Client: The target is an HPt domain-containing protein from a Syntrophaceae bacterium, possibly just one domain of it, and the binder is a 63-residue minibinder.

Target: MGTTREAGITLKQMAENVGLEEDDYLSLLELFITTSTAYVKELQAAIHNGDSKSVFETTHTIRGAAENLCIPEISGIAKELELRARQNILEGAEEAAECLMKELTYLTRIIHQENQYPN

Starting binder: SKKKRKRERLEKIYERLQKIVEDLERRLKKSNDDDDDSEILRKSYNFFFALASEVKKLLKKLQ

A model of the two together, with the target as the first chain:
Amino acid sequence: MGTTREAGITLKQMAENVGLEEDDYLSLLELFITTSTAYVKELQAAIHNGDSKSVFETTHTIRGAAENLCIPEISGIAKELELRARQNILEGAEEAAECLMKELTYLTRIIHQENQYPN
Amino acid sequence: SKKKRKRERLEKIYERLQKIVEDLERRLKKSNDDDDDSEILRKSYNFFFALASEVKKLLKKLQ
């Protein structure tokens, strides 16, 4: 028995959280990851430019999609940034956007089963 | 039944996505073409429209 990988949320568990079969949820999750990754890149540019209106709209979209797919790690970050951007507060926004990208990268690994043993 | 609960959950997700799509359609009709907000709204519309379309396909599989 080889060394087990650290247990984390699985695709099956994510699908169960929305009441779907794994294959059905996978199709939604793939679309979400691809599109949200592009959105986080736009978010990072908007933060650099101090464009709080664009930050609000981008994070509003990410939050809405993540909520529908029950991905609280992403929707939570997006909601907080959305609320701050509505008030023209961009302090900490770069760090929040980096956290969003890290969460999307993690989900990409789950889909591609990057936790499988290499050999 | 598990199939009934699965359909009900998909139907709720579909309804929420459709409301988002309708809101974005209204905002797009009011926006000026070529401004930055208009492009963001179009991308958001396409995103939620694609999600809603995918959920509708899943609902058809439960027929």

Where do they meet?

Consultant: On a mostly helical face of the target. L20, L28, L31, F32 and Y39 offer hydrophobic surface, beside the small T61, G64 and A65 and the polar N68. Acidic E21, D24, E42 and E57 lie around them. The binder lays two helices across this site. All the complexes are computer models, and every binding outcome is a prediction drawn from them, not a measurement.

Client: What does L10->I do in the binder's first helix?

Consultant: The candidate scores about level with the starting design, which stays. L10 rests against the target's L20. The isoleucine version has no reliable modelled pose, so I cannot say whether that contact survives.

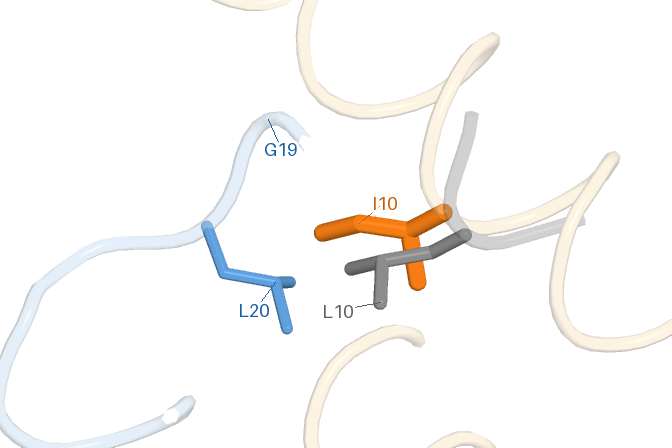
L10->I near target G19 and L20, with the old side chain gray, the new one orange and target residues blue. Here and below, any dashes link polar atoms that lie close in one sampled model; the text goes by what most predictions agree on, which may be fewer bonds.

Client: And I40->S with S44->I, in the second helix?

Consultant: That pair is predicted to bind worse and is dropped. I40 lies against target S54 and E57, while S44 hydrogen-bonds to T61 and has a backbone hydrogen bond with Y39. The new pose is uncertain. Losing either the hydrophobic bulk at 40 or the small hydroxyl side chain at 44 could be responsible.

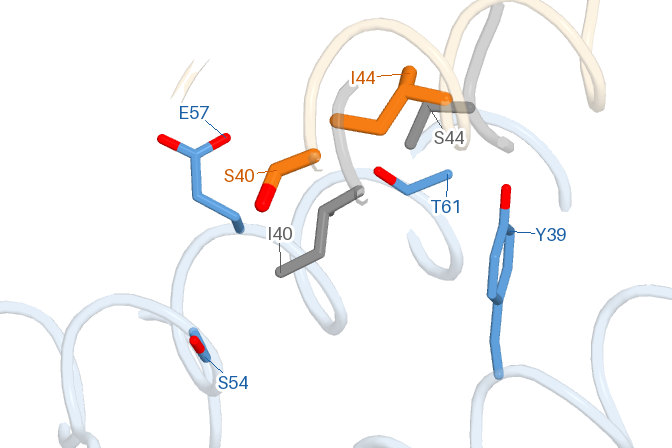
I40->S and S44->I with target Y39, S54, E57 and T61.

Client: What about E8->R with E54->K?

Consultant: This candidate scores above the start and becomes the best design so far. Binder position 8 makes no lasting target contact either way. In the second helix, E54 touches target S27 and L28, whereas K54 lies along L28 and L31. Lysine's long carbon chain may suit those leucines, and both mutations make the binder more positive opposite an acidic site. Neither can be credited alone.

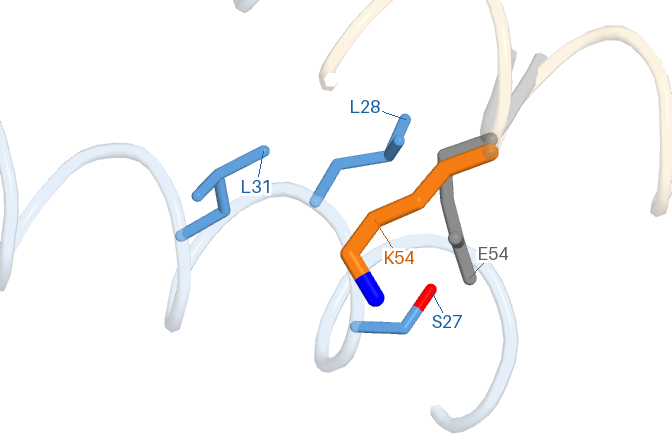
E54->K with target S27, L28 and L31.

Client: How does L17->F fare in the first helix?

Consultant: It is predicted to strengthen binding greatly, and is carried forward. Both side chains meet target N68, and the binder's R16, already hydrogen-bonded to N68, now also nestles against it. A flat ring may cover the asparagine's amide better and help position R16, though the contacts change little for so large a gain.

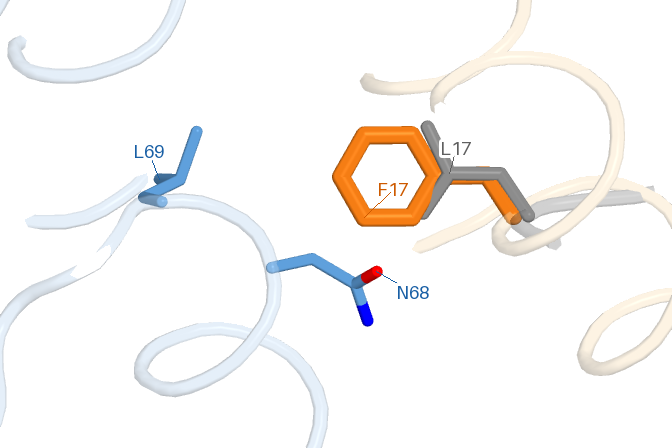
L17->F with target N68 and L69.

Client: What happens with K2->R?

Consultant: Predicted binding is essentially unchanged, so K2 stays. At this end of the first helix, neither side chain keeps in touch with the target, and the charge is the same.

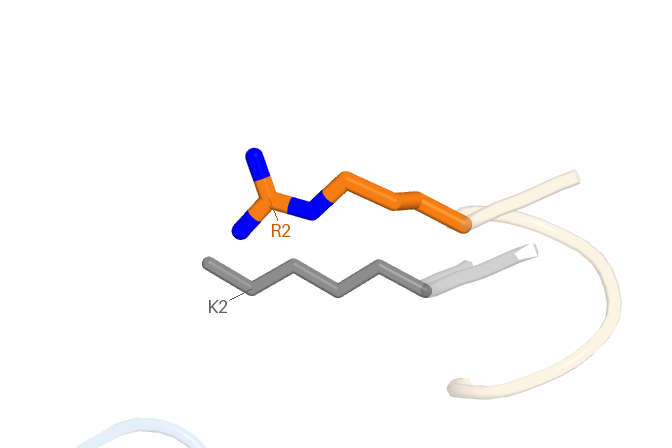
K2->R, with no target residue near enough to be drawn.

Client: And K54->Q?

Consultant: It scores on a par with the best design so far, which keeps lysine. Glutamine gives up target L31, retains L28 and hydrogen-bonds to S27. Elsewhere, the binder's A50 reaches L31 and its R9 hydrogen-bonds to the G19 backbone. The trade seems even, suggesting that position 54 does not need a positive charge.

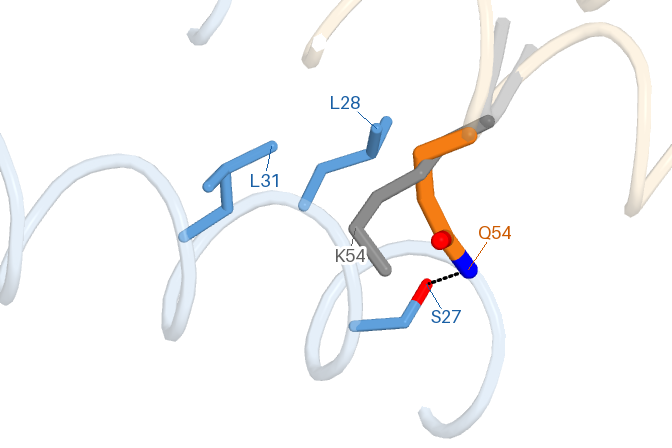
K54->Q with target S27, L28 and L31.

Client: What about R9->K together with F48->Y?

Consultant: The pair is predicted to bind about as well, and is not adopted. In the first helix, lysine touches target G19 as arginine does. In the second, either ring covers T61, G64 and A65, and tyrosine adds hydrogen bonds to the backbone of T61 and A65. Those may merely repay the cost of taking a hydroxyl out of water, or the two mutations may offset each other.

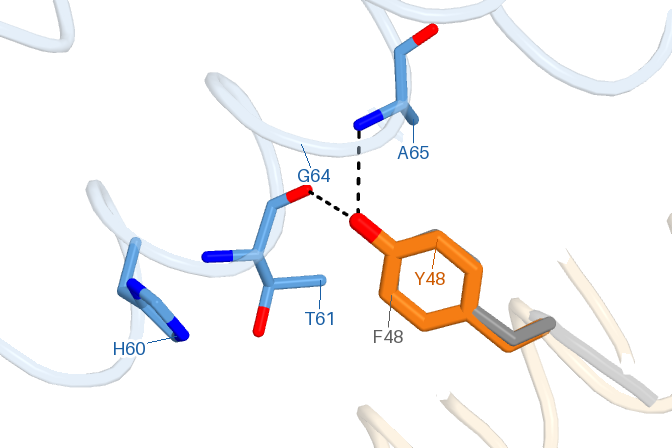
F48->Y with target H60, T61, G64 and A65.

Client: What does F47->Y do?

Consultant: This candidate is predicted to bind better and is now the best design so far. F47, in the second helix, sits among target F32, T35, T61 and A65. Tyrosine keeps those neighbors, touches Y39, and hydrogen-bonds to S36 and the F32 backbone. The binder's S44 also gains a hydrogen bond to Y39. The pocket appears to suit a large ring with a polar tip.

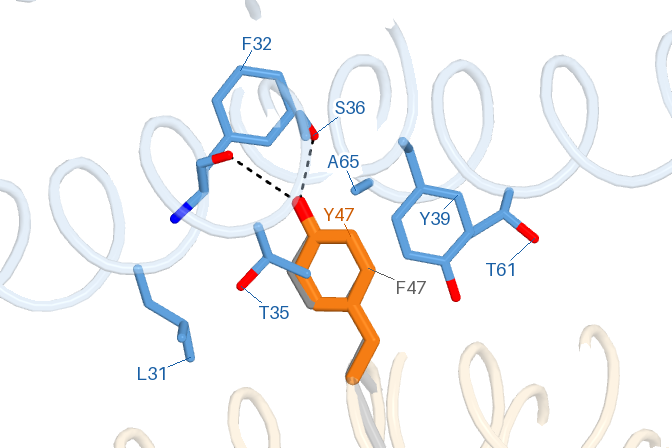
F47->Y with target L31, F32, T35, S36, Y39, T61 and A65.

Client: And D37->Q, in the same helix?

Consultant: It makes no appreciable difference to predicted binding, and D37 remains. Aspartate forms a salt bridge with target K53, while glutamine only grazes K53 and E57. That bridge seems to contribute little, as is common for charge pairs open to water.

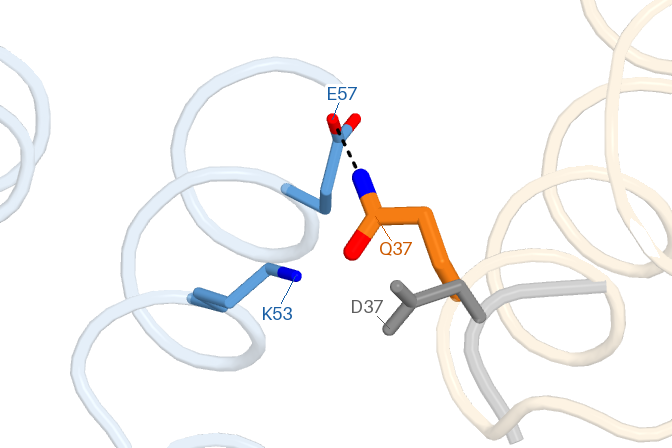
D37->Q with target K53 and E57.

Client: How about F17->M?

Consultant: It scores far below the best design so far, so phenylalanine stays. Methionine still touches target N68, but the binder's R16 no longer leans against that residue, and a new contact between binder I40 and target Y39 does not compensate. Since leucine and methionine both trail phenylalanine, the broad, rigid ring probably matters beyond simple hydrophobicity.

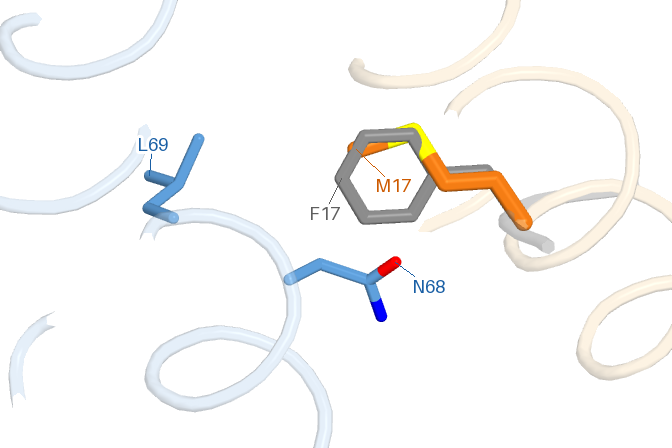
F17->M with target N68 and L69.

Client: What comes of V55->T in the second helix?

Consultant: The mutation is predicted to weaken binding and is left out. Valine sits against target L28, which threonine hardly reaches. Their shapes are similar, but threonine replaces a methyl with a hydroxyl, likely a poor partner for leucine.

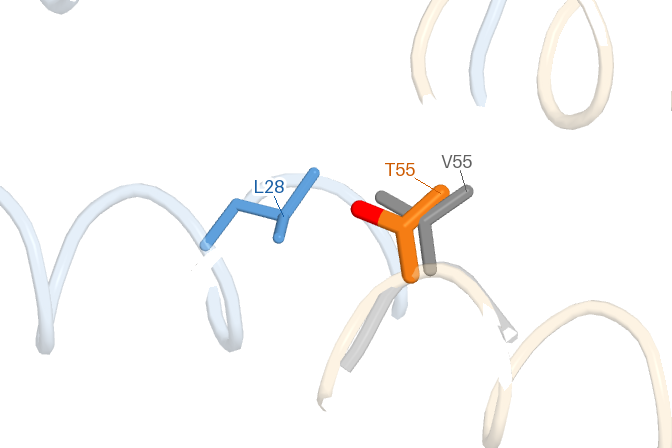
V55->T with target L28.

Client: What about R27->T with Y47->H?

Consultant: Together they are predicted to bind much worse, and neither is kept. In the first helix, T27 loses arginine's salt bridge to target E57. H47 hydrogen-bonds to T35 and still touches Y39 and T61, but gives up F32, S36 and A65. The binder's S44 also loses a hydrogen bond to Y39, K54 leaves L31, and D37 ends up near the like-charged E57. Histidine may be too small for the pocket, but the loss cannot be divided between the mutations.

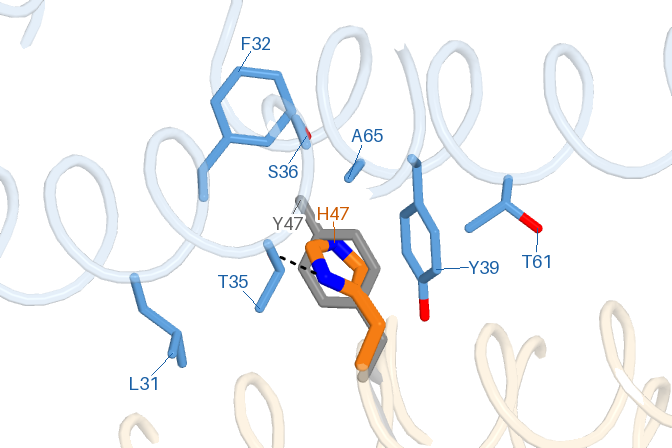
Y47->H with target L31, F32, T35, S36, Y39, T61 and A65.

Client: And K2->R combined with I13->N?

Consultant: The candidate scores well below the best design so far, a large drop, and is discarded. I13, in the first helix, rests on target L20, and the mutant has no dependable pose. K2->R alone makes no difference in the earlier candidate, so I13->N is the likely cause. Asparagine puts a polar group against a leucine and also favors helices less.

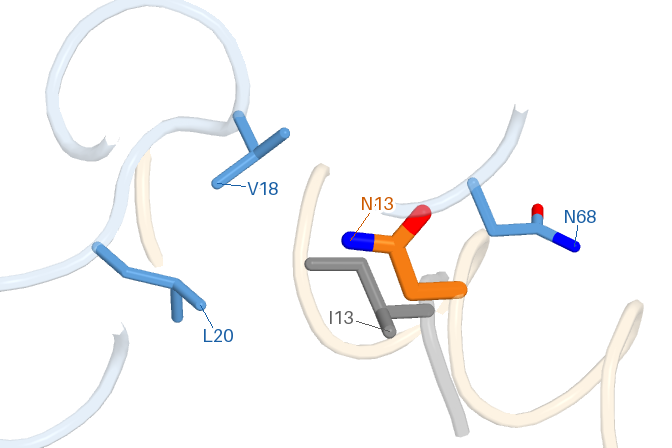
I13->N with target V18, L20 and N68.

Client: How do I40->L and K43->M fare?

Consultant: They are predicted to weaken binding sharply and are not carried forward. The contact at binder position 40 shifts from target E57 to S54. M43 keeps the backbone hydrogen bond with Y39 and leans on that residue, but cannot form lysine's salt bridge to E42. The lost charge pair, the changed branching at 40, or both could explain the drop.

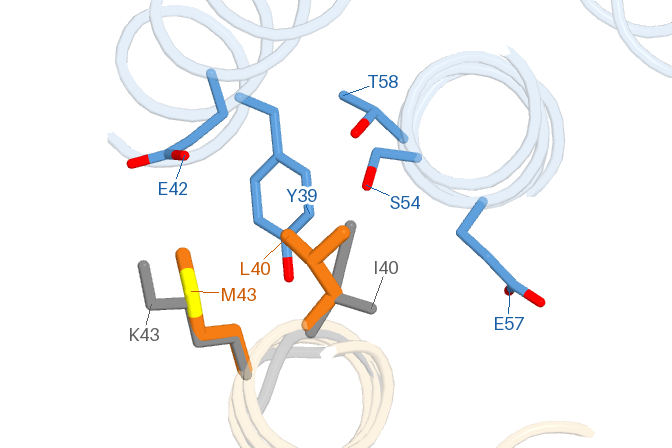
I40->L and K43->M with target Y39, E42, S54, E57 and T58.

Client: What about S44->Y with L58->K?

Consultant: Predicted binding is far worse, so both original residues stay. S44 fits against target T61 and hydrogen-bonds to it and to Y39, while L58, further along the second helix, touches D24. No trustworthy pose emerges for the mutant. Tyrosine may crowd the space serine occupies, which would fit the result with isoleucine there, but both candidates carry another mutation.

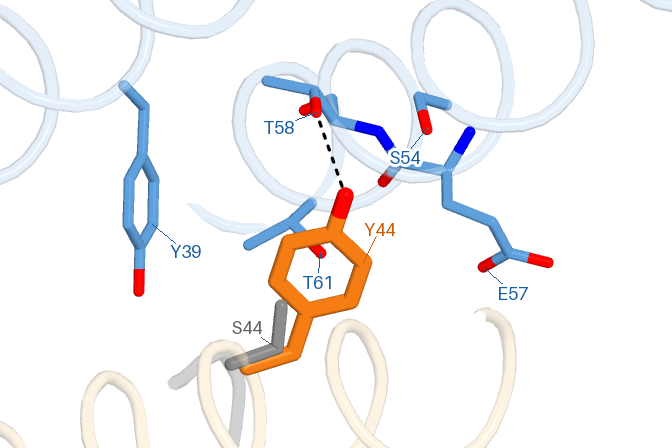
S44->Y with target Y39, S54, E57, T58 and T61.

Client: And K6->R with R27->K, both in the first helix?

Consultant: This candidate scores about the same as the best design so far, which stands. R6 preserves lysine's contact with target E21 and its salt bridge to D24, and lies closer along D24, which the binder's L10 now touches too. K27 loses the bridge to E57, and the binder's R16, D37 and S44 each shed a contact. Either these changes balance or they matter little.

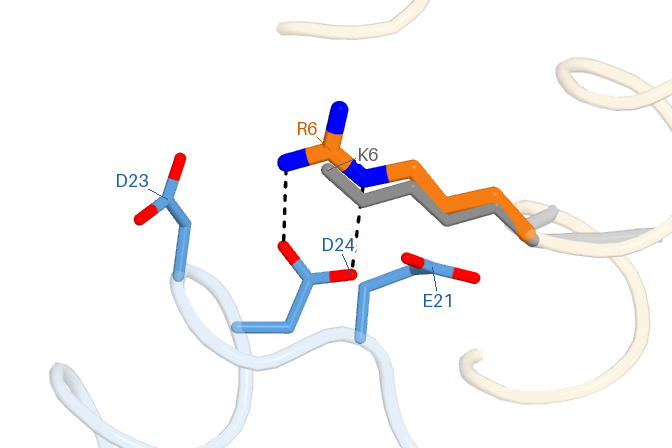
K6->R with target E21, D23 and D24, showing the old binder laid onto the new pose.

Client: Which design comes out best overall?

Consultant: The one carrying E8->R, L17->F, F47->Y and E54->K. It is predicted to bind far better than the start, and its interface is modelled with confidence.

Final binder: SKKKRKRRRLEKIYERFQKIVEDLERRLKKSNDDDDDSEILRKSYNYFFALASKVKKLLKKLQ

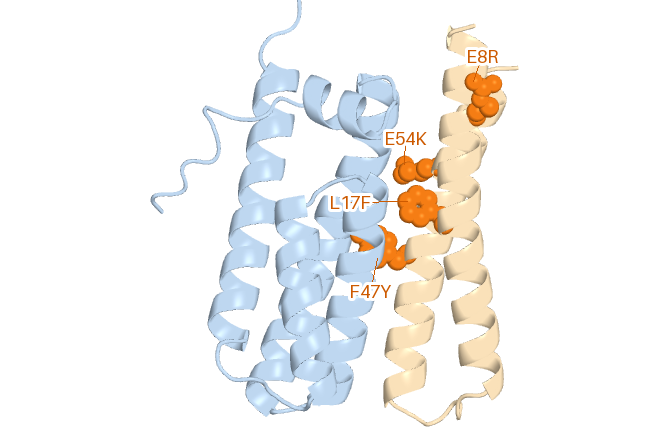
The whole final complex, with the target pale blue, the binder pale orange and side chains that differ from the start as orange spheres.

Client: So what does this target want from a binder?

Consultant: The predictions most clearly favor phenylalanine at binder position 17, against target N68, and tyrosine at 47, reaching S36 and the F32 backbone. They also favor hydrophobic side chains facing the target's leucines: V55 at L28 and, probably, I13 at L20. A ring at 48 covers T61, G64 and A65, with no evident gain from a hydroxyl.

On weaker evidence from paired mutations, they favor a small, hydrogen-bonding serine at 44, isoleucine at 40, lysine at 43 facing target E42, and lysine or glutamine over glutamate at 54. Positions 2 and 37 tolerate the substitutions tried, as do 6, 9 and 27 in pairs that keep their positive charge.

The predictions argue against leucine or methionine at 17 and threonine at 55, and less certainly against asparagine at 13, bulk at 44 and histidine at 47.